# A nanobody on the helices of a pentatricopeptide repeat protein

A tyrosine near the end of the target chain sits amid leucine, isoleucine and methionine side chains, on a helical surface edged with polar groups. The target is a pentatricopeptide repeat-containing protein from Solanum, possibly a single domain, and the binder is a nanobody. All structures and binding effects described here are predicted, not measured.

Target: MEKRISRKARTAYASLISLHTNLQNKDEVFRIWKEMKSIFRKVNDIEYSCIISSLLKQGEFGEAMNLYSEWEAVSVTKDTRIANLILAAYIKPK

Starting nanobody: QVQLVESGGGLVQAGGSLRLSCAASESNFRIYLMGWFRQAPGPEREFVATILISSGFTYYRNSVKGRFTISRDNAKNTVYLQMNNMKPEDTAVYYCAALARNRSYPSDYKDYWGQGTQVTVSS

A model of the two together, with the target as the first chain:
């Protein structure tokens, strides 16, 4: 029951996060993320990738790491996409 | 704070091998990744290799892939860099780095650095 409706809603939230990322509106990105977490019983790896990518693009490395740590604690998969996002940001010139 | 201590640097002939170690010590921190950067004469440290501590996922600078291997011993909070088929362009001061967060402060992720160890590859 939840699978098909959930997928459409998740895609809509991902699009909203992308829109507000392009507008550099980090407060709205966080609000959308909180709303998404309140609606869905479980946030999938794709949604974590979306929010982490958004925060990294906005220079919010600490918050991106918080979400990475959250994902790592609850994930049953070993999705390398999320690892690659964090590592690519970390290895940029220092 | 987090303290990183490198060891294993030195002089090696081209084509030779060297193994670096970096031991981390900390109180009330969580270390998320460790890695190696290097600095030849010049202003910038360049990335060499990194490893995510929880998953063991590794990432390498292209120029060292196939020659260098990063590994970890989580029981000792230690990472290693095995450097094989070394070339004169590998000559640099090698710095251990860690990304860590004080467990008492959300979002307070910081880079920590060792003092560096000299690696010299003679031709």
């Amino acid at each position: 029951m939840e699978k098909r409706i959930s997928r459409k809603a998740r895609t809509a939230y991902a699009s909203l996060i992308s829109l507000h990322t392009n507008l550099q509106n980090k407060d709205e990105v966080f609000r959308i993320w909180k709303e998404m977490k309140s609606i869905f019983r479980k946030v999938n790896d794709i949604e974590y990738s979306c929010i982490i990518s958004s925060l990294l693009k906005q220079g919010e490395f600490g918050e991106a790491m918080n979400l990475y740590s959250e994902w790592e604690a609850v994930s049953v998969t070993k999705d390398t996409r999320i690892a690659n996002l964090i590592l690519a940001a970390y290895i940029k010139p220092k | 704070q987090v303290q990183l201590v490198e060891s294993g640097g030195g002089l090696v002939q081209a084509g030779g091998s060297l193994r670096l170690s970096c031991a981390a010590s900390e109180s009330n921190f969580r270390i998320y990744l460790m890695g190696w950067f290097r600095q030849a004469p010049g202003p910038e440290r360049e990335f060499v290799a990194t490893i995510l501590i929880s998953s063991g996922f590794t990432y390498y600078r292209n120029s060292v892939k196939g020659r260098f291997t990063i590994s970890r011993d989580n029981a000792k909070n230690t990472v290693y860099l095995q450097m094989n088929n070394m070339k004169p362009e590998d000559t640099a001061v090698y710095y251990c780095a860690a990304l860590a967060r004080n467990r008492s402060y959300p979002s307070d992720y910081k880079d920590y650095w060792g003092q560096g160890t000299q690696v010299t590859v003679s031709s």

Numbering is sequential along each chain, without an antibody scheme. Each mutant changes the nanobody and is compared with the baseline, the best design so far.

## The binding loops

The first mutant is Y32P+Y59R+Y109K+D111E. In the baseline, Y32 rests on target M65 and Y59 on target I91. Y109 covers target G62 and M65 and hydrogen-bonds to N66, while D111 forms a salt bridge with target K94. The mutant ranks far lower and yields no reliable pose. Removing three aromatic rings together may cost too much packing, but no single change can be blamed.

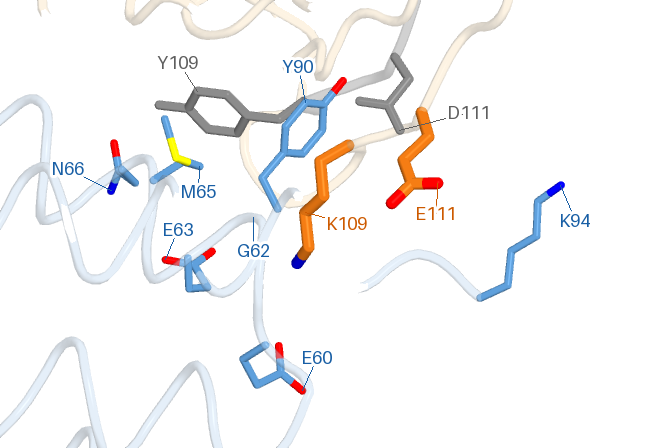
Y109K and D111E near target G62, M65, N66 and K94, with old side chains gray, new ones orange and target residues blue. In every panel, a dashed line is a polar contact in that particular model; the text counts only contacts that most of the models share.

In S54I+S55G+R101H+Y109N, the replaced S54 hydrogen-bonds to target E72, S55 grazes it, R101 has no stable partner, and Y109 lies over target G62, M65 and N66. This combination underperforms in silico. I54 packs against target Y68 and E72, and R30 gains hydrogen bonds, but N109 only brushes target F61 and G62. The binder's L99 also loses target M65, so looser CDR3 packing may contribute.

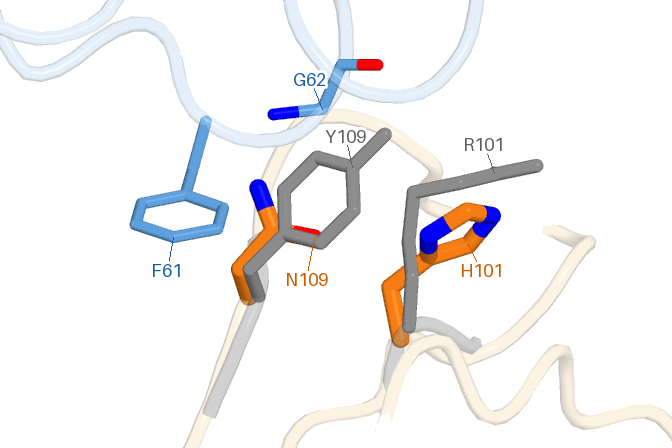
Y109N and R101H with target F61 and G62, the old binder superimposed on the new pose.

## Aromatic side chains and their neighbors

F57V replaces a CDR2 ring lying across target T80, A83 and L87. The change is predicted to be harmless. Valine retains only A83, while the binder's L52 picks up target Y68, suggesting that the ring is dispensable.

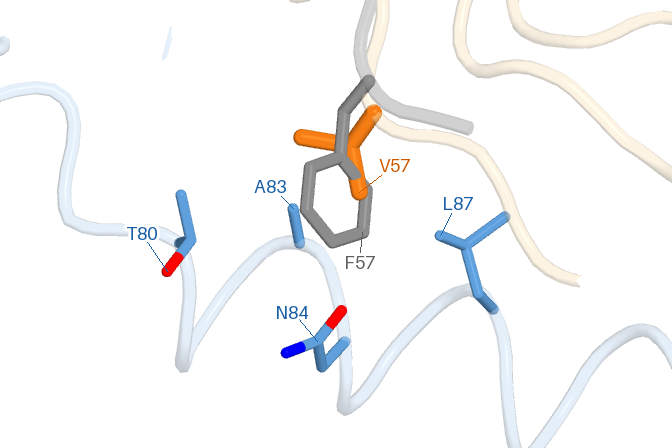
F57V beside target T80, A83, N84 and L87.

Y32I alters the CDR1 tyrosine resting on target M65. It is expected to hurt. Isoleucine hardly reaches the methionine, and binder contacts with target K94 and E63 are lost elsewhere. A short, branched side chain probably cannot replace the ring's broad face.

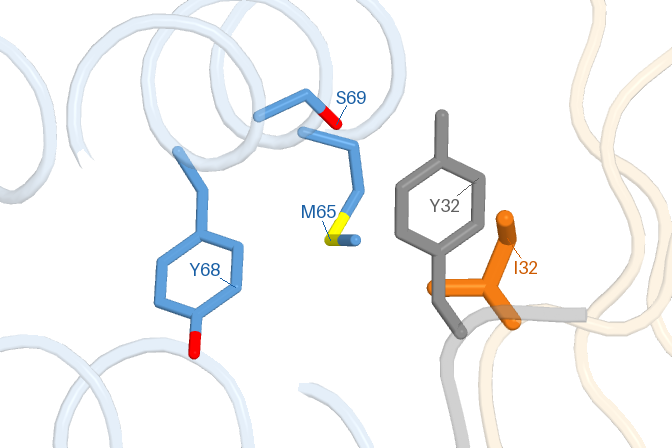
Y32I beside target M65, Y68 and S69.

F57I again replaces the ring over target T80, A83 and L87. It ranks about level with the baseline. Isoleucine keeps only T80, further evidence that a smaller hydrophobic residue suffices.

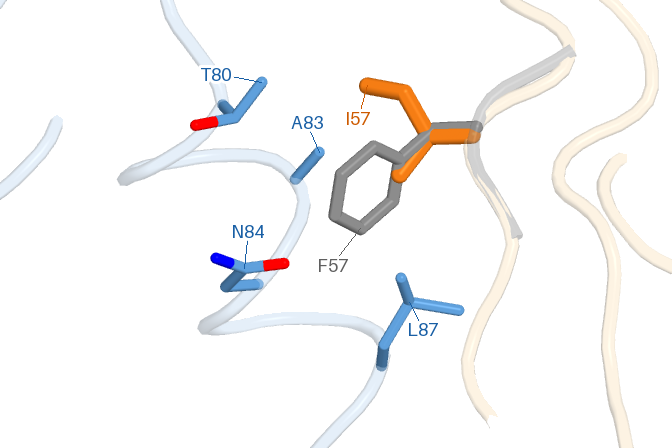
F57I beside target T80, A83, N84 and L87.

Y32F removes the hydroxyl from the ring on target M65. Predicted binding is essentially unchanged, and phenylalanine keeps the contact. Aromatic rings pack well against methionine sulfur, and the contrast with isoleucine suggests that the ring is what matters here.

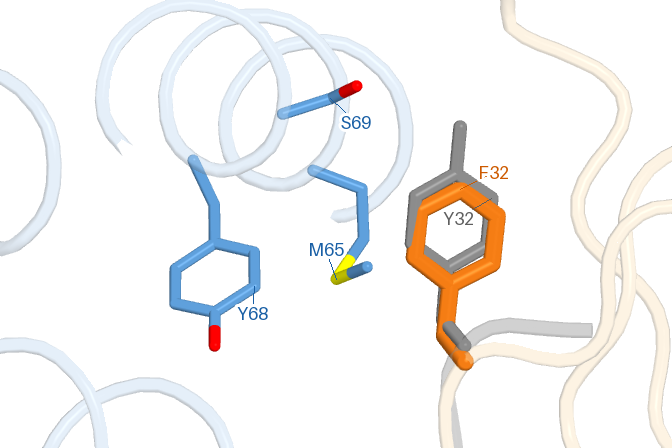
Y32F beside target M65, Y68 and S69.

R30F+Y32T+Y59F+A97M changes the salt-bridge partner of target E72, the rings on target M65 and I91, and an alanine skimming target Y90. It is predicted to diminish binding sharply, and no convincing complex emerges. Losing both the charge pair and the ring at 32 is a plausible cause.

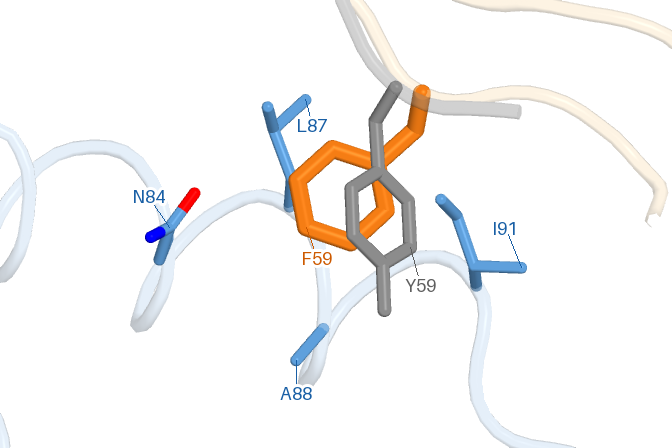
Y59F beside target N84, L87, A88 and I91.

N28T+F57V+L99D+S104Y replaces two residues without lasting contacts, N28 and S104, along with F57 over target T80, A83 and L87, and L99 against target F61, M65 and Y90. The mutant ranks far lower, with its pose unresolved. Since F57V alone is tolerated, suspicion falls on L99D, which would put a charge into a hydrophobic cluster.

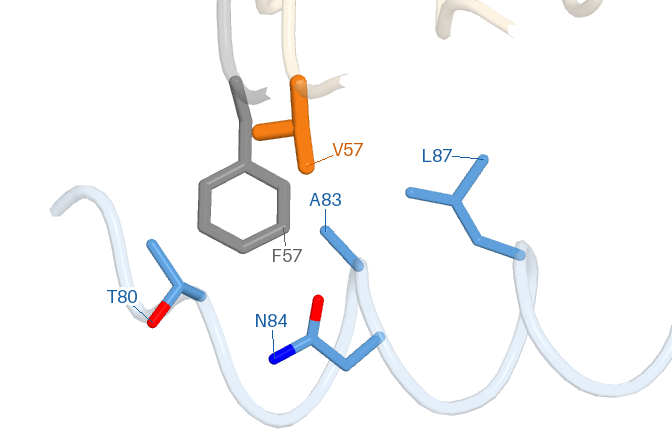
F57V beside target T80, A83, N84 and L87.

## Charge and shape in CDR2 and CDR3

D111M replaces the aspartate paired with target K94. It is predicted to be very harmful, and the binder finds no dependable placement. Methionine cannot balance the lysine's charge, which suggests that this salt bridge helps anchor CDR3.

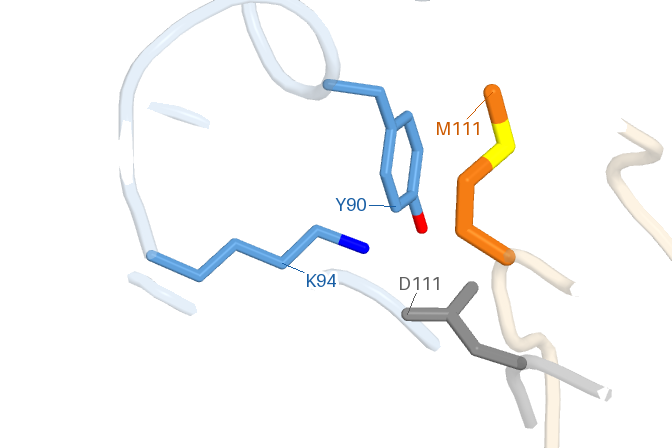
D111M beside target Y90 and K94.

L52D changes a leucine nestled against target A83 and L87. It underperforms heavily in silico, also without a trustworthy pose. Burying a carboxylate against these nonpolar residues would strip away its water and offer nothing in return.

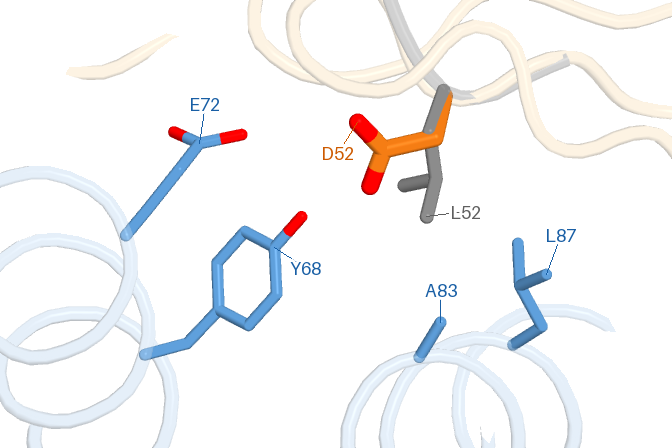
L52D near target Y68, E72, A83 and L87, the mutant superimposed on the earlier pose.

Y109N, now alone, replaces the tyrosine that covers target G62 and M65 and bonds to N66. It ranks far lower. Asparagine still touches G62 and M65 and bonds to the G62 backbone, but it probably cannot match a ring lying over the flat patch that glycine leaves on a helix. The contacts do not explain why the earlier combination containing Y109N suffers less.

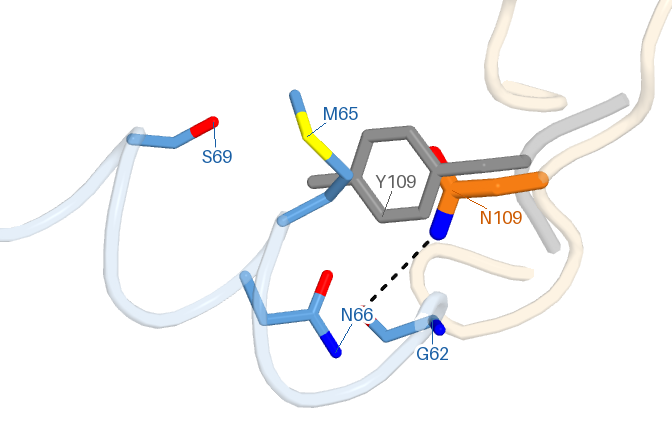
Y109N beside target G62, M65, N66 and S69.

## Around target Y90

L33I reshapes a CDR1 side chain that leans on target Y90. It is predicted to boost binding. Isoleucine keeps Y90 and adds target L87, while the binder's T50 gains Y90 and L52 gains target Y68, although F37 loses target K94. Moving the branch nearer the backbone appears to improve the fit. L33I enters the baseline.

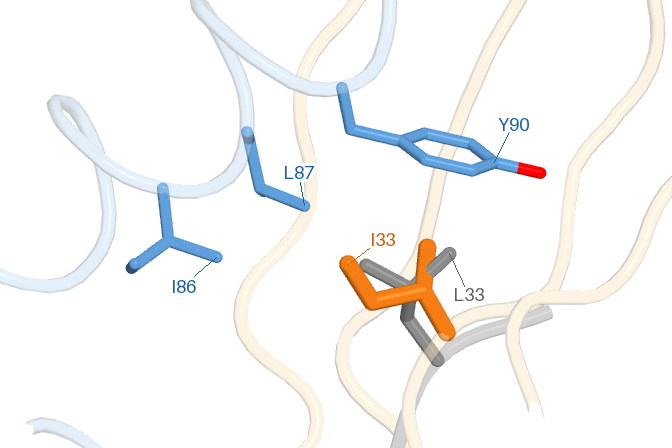
L33I beside target I86, L87 and Y90.

In T50W+A98V+S107N+Y109Q, the original T50 packs against target Y90 and A98 grazes it. S107 and Y109 both bond to target N66, and Y109 also covers G62 and M65. The mutant is expected to hurt binding severely and gives no credible pose. Losing the ring at 109 is again a likely factor, and tryptophan may overfill position 50.

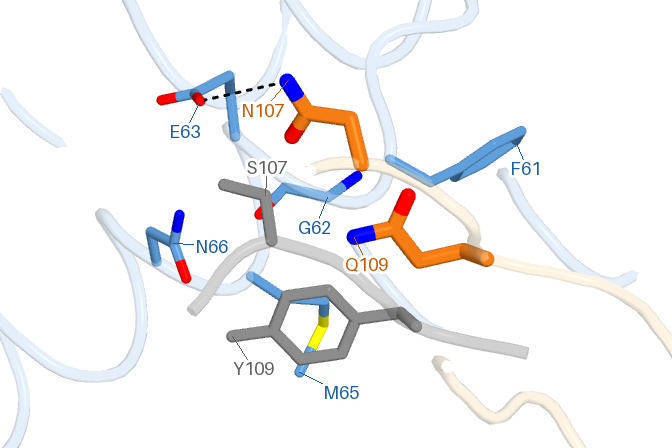
Y109Q and S107N near target G62, E63, M65 and N66.

S54N+A98Y+L99M+S107T changes the serines bonded to target E72 and N66, the alanine near target Y90, and the leucine against target F61, M65 and Y90. It ranks far lower. N54 and M99 preserve their predecessors' contacts, Y98 finds no steady partner, and T107 scarcely meets N66. These modest differences do not account for so large a drop.

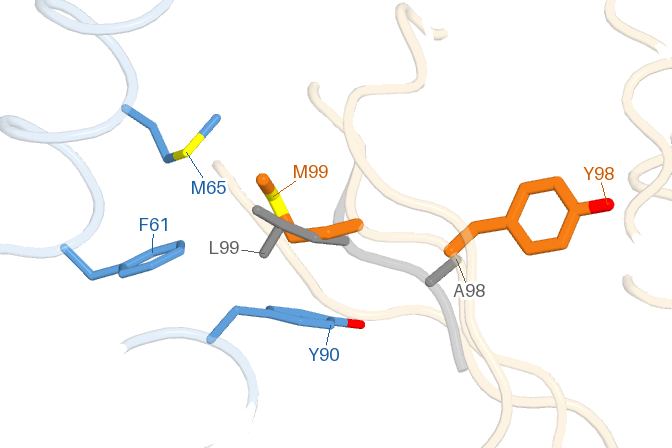
L99M and A98Y near target F61, M65 and Y90.

## The polar rim and adjoining surface

T50L+S54H+S55R+Y59R changes T50 on target Y90, S54 bonded to target E72, S55 at the fringe of target Y68 and E72, and Y59 on target L87 and I91. The mutant outperforms the baseline in silico. L50 spans target L87, Y90 and I91, R59 keeps the tyrosine's packing partners, and H54 rests on E72.

R55 lies along target W71 and E72 and hydrogen-bonds to the backbone of E72, S75 and T77, where a helix gives way to a loop. Exposed carbonyls at such a junction suit arginine well. The binder's R30 also regains its salt bridge with E72, and Y32 adds target Y68 and a hydrogen bond to S69. Fuller packing and the backbone bonds may both help, though their effects cannot be separated. All four changes are carried forward.

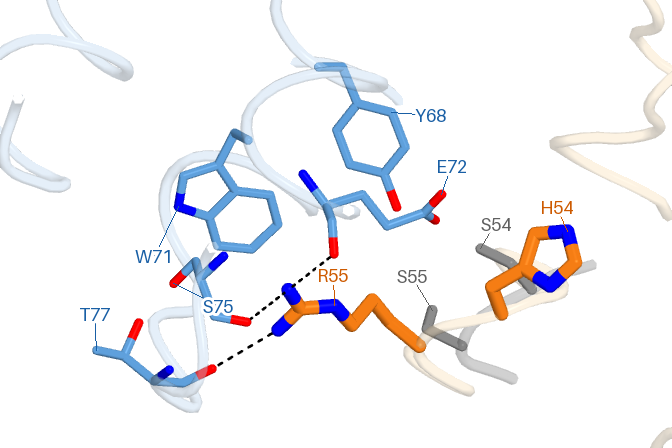
S55R and S54H near target Y68, W71, E72, S75 and T77.

S107H replaces a serine that now bonds to target E63 and N66. The change is predicted to be harmless but brings no gain. Histidine keeps a bond to N66 only, suggesting that the E63 bond is optional. The baseline retains serine.

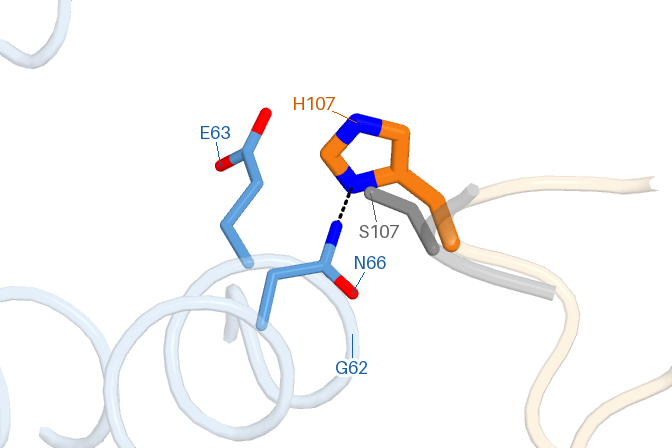
S107H beside target G62, E63 and N66.

## The assembled interface

The best design carries L33I+T50L+S54H+S55R+Y59R. It ranks far higher than the starting nanobody, and its interface is predicted with confidence.

Final nanobody: QVQLVESGGGLVQAGGSLRLSCAASESNFRIYIMGWFRQAPGPEREFVALILIHRGFTRYRNSVKGRFTISRDNAKNTVYLQMNNMKPEDTAVYYCAALARNRSYPSDYKDYWGQGTQVTVSS

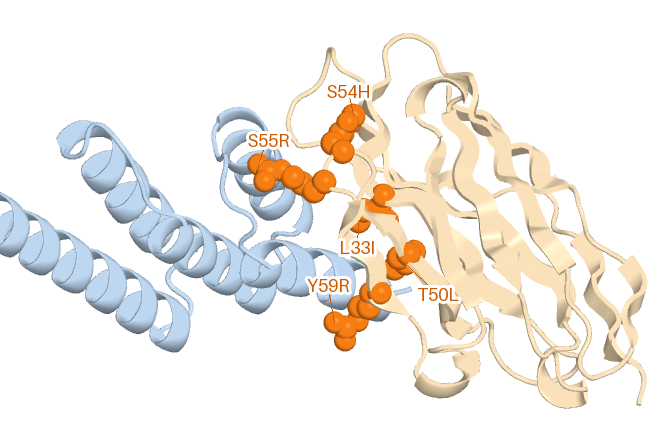
The final complex, with the target pale blue, the binder pale orange and changed side chains as orange spheres.

The predictions favor close hydrophobic packing over target M65, L87, Y90 and I91. On the binder, this means isoleucine at 33, leucine at 52 and, with evidence only from combined changes, leucine at 50 and 99. They also favor rings on the target's M65 helix: tyrosine or phenylalanine at binder position 32, and tyrosine at 109.

At the edges, the favored design pairs binder D111 with target K94 and binder R30 with target E72, while R55 reaches the backbone at the helix end. Binder position 57 tolerates smaller hydrophobic residues, and 107 accepts serine or histidine. The predictions argue against putting acidic groups on the hydrophobic patch, removing the charge at 111, or trading the rings at 32 and 109 for smaller side chains.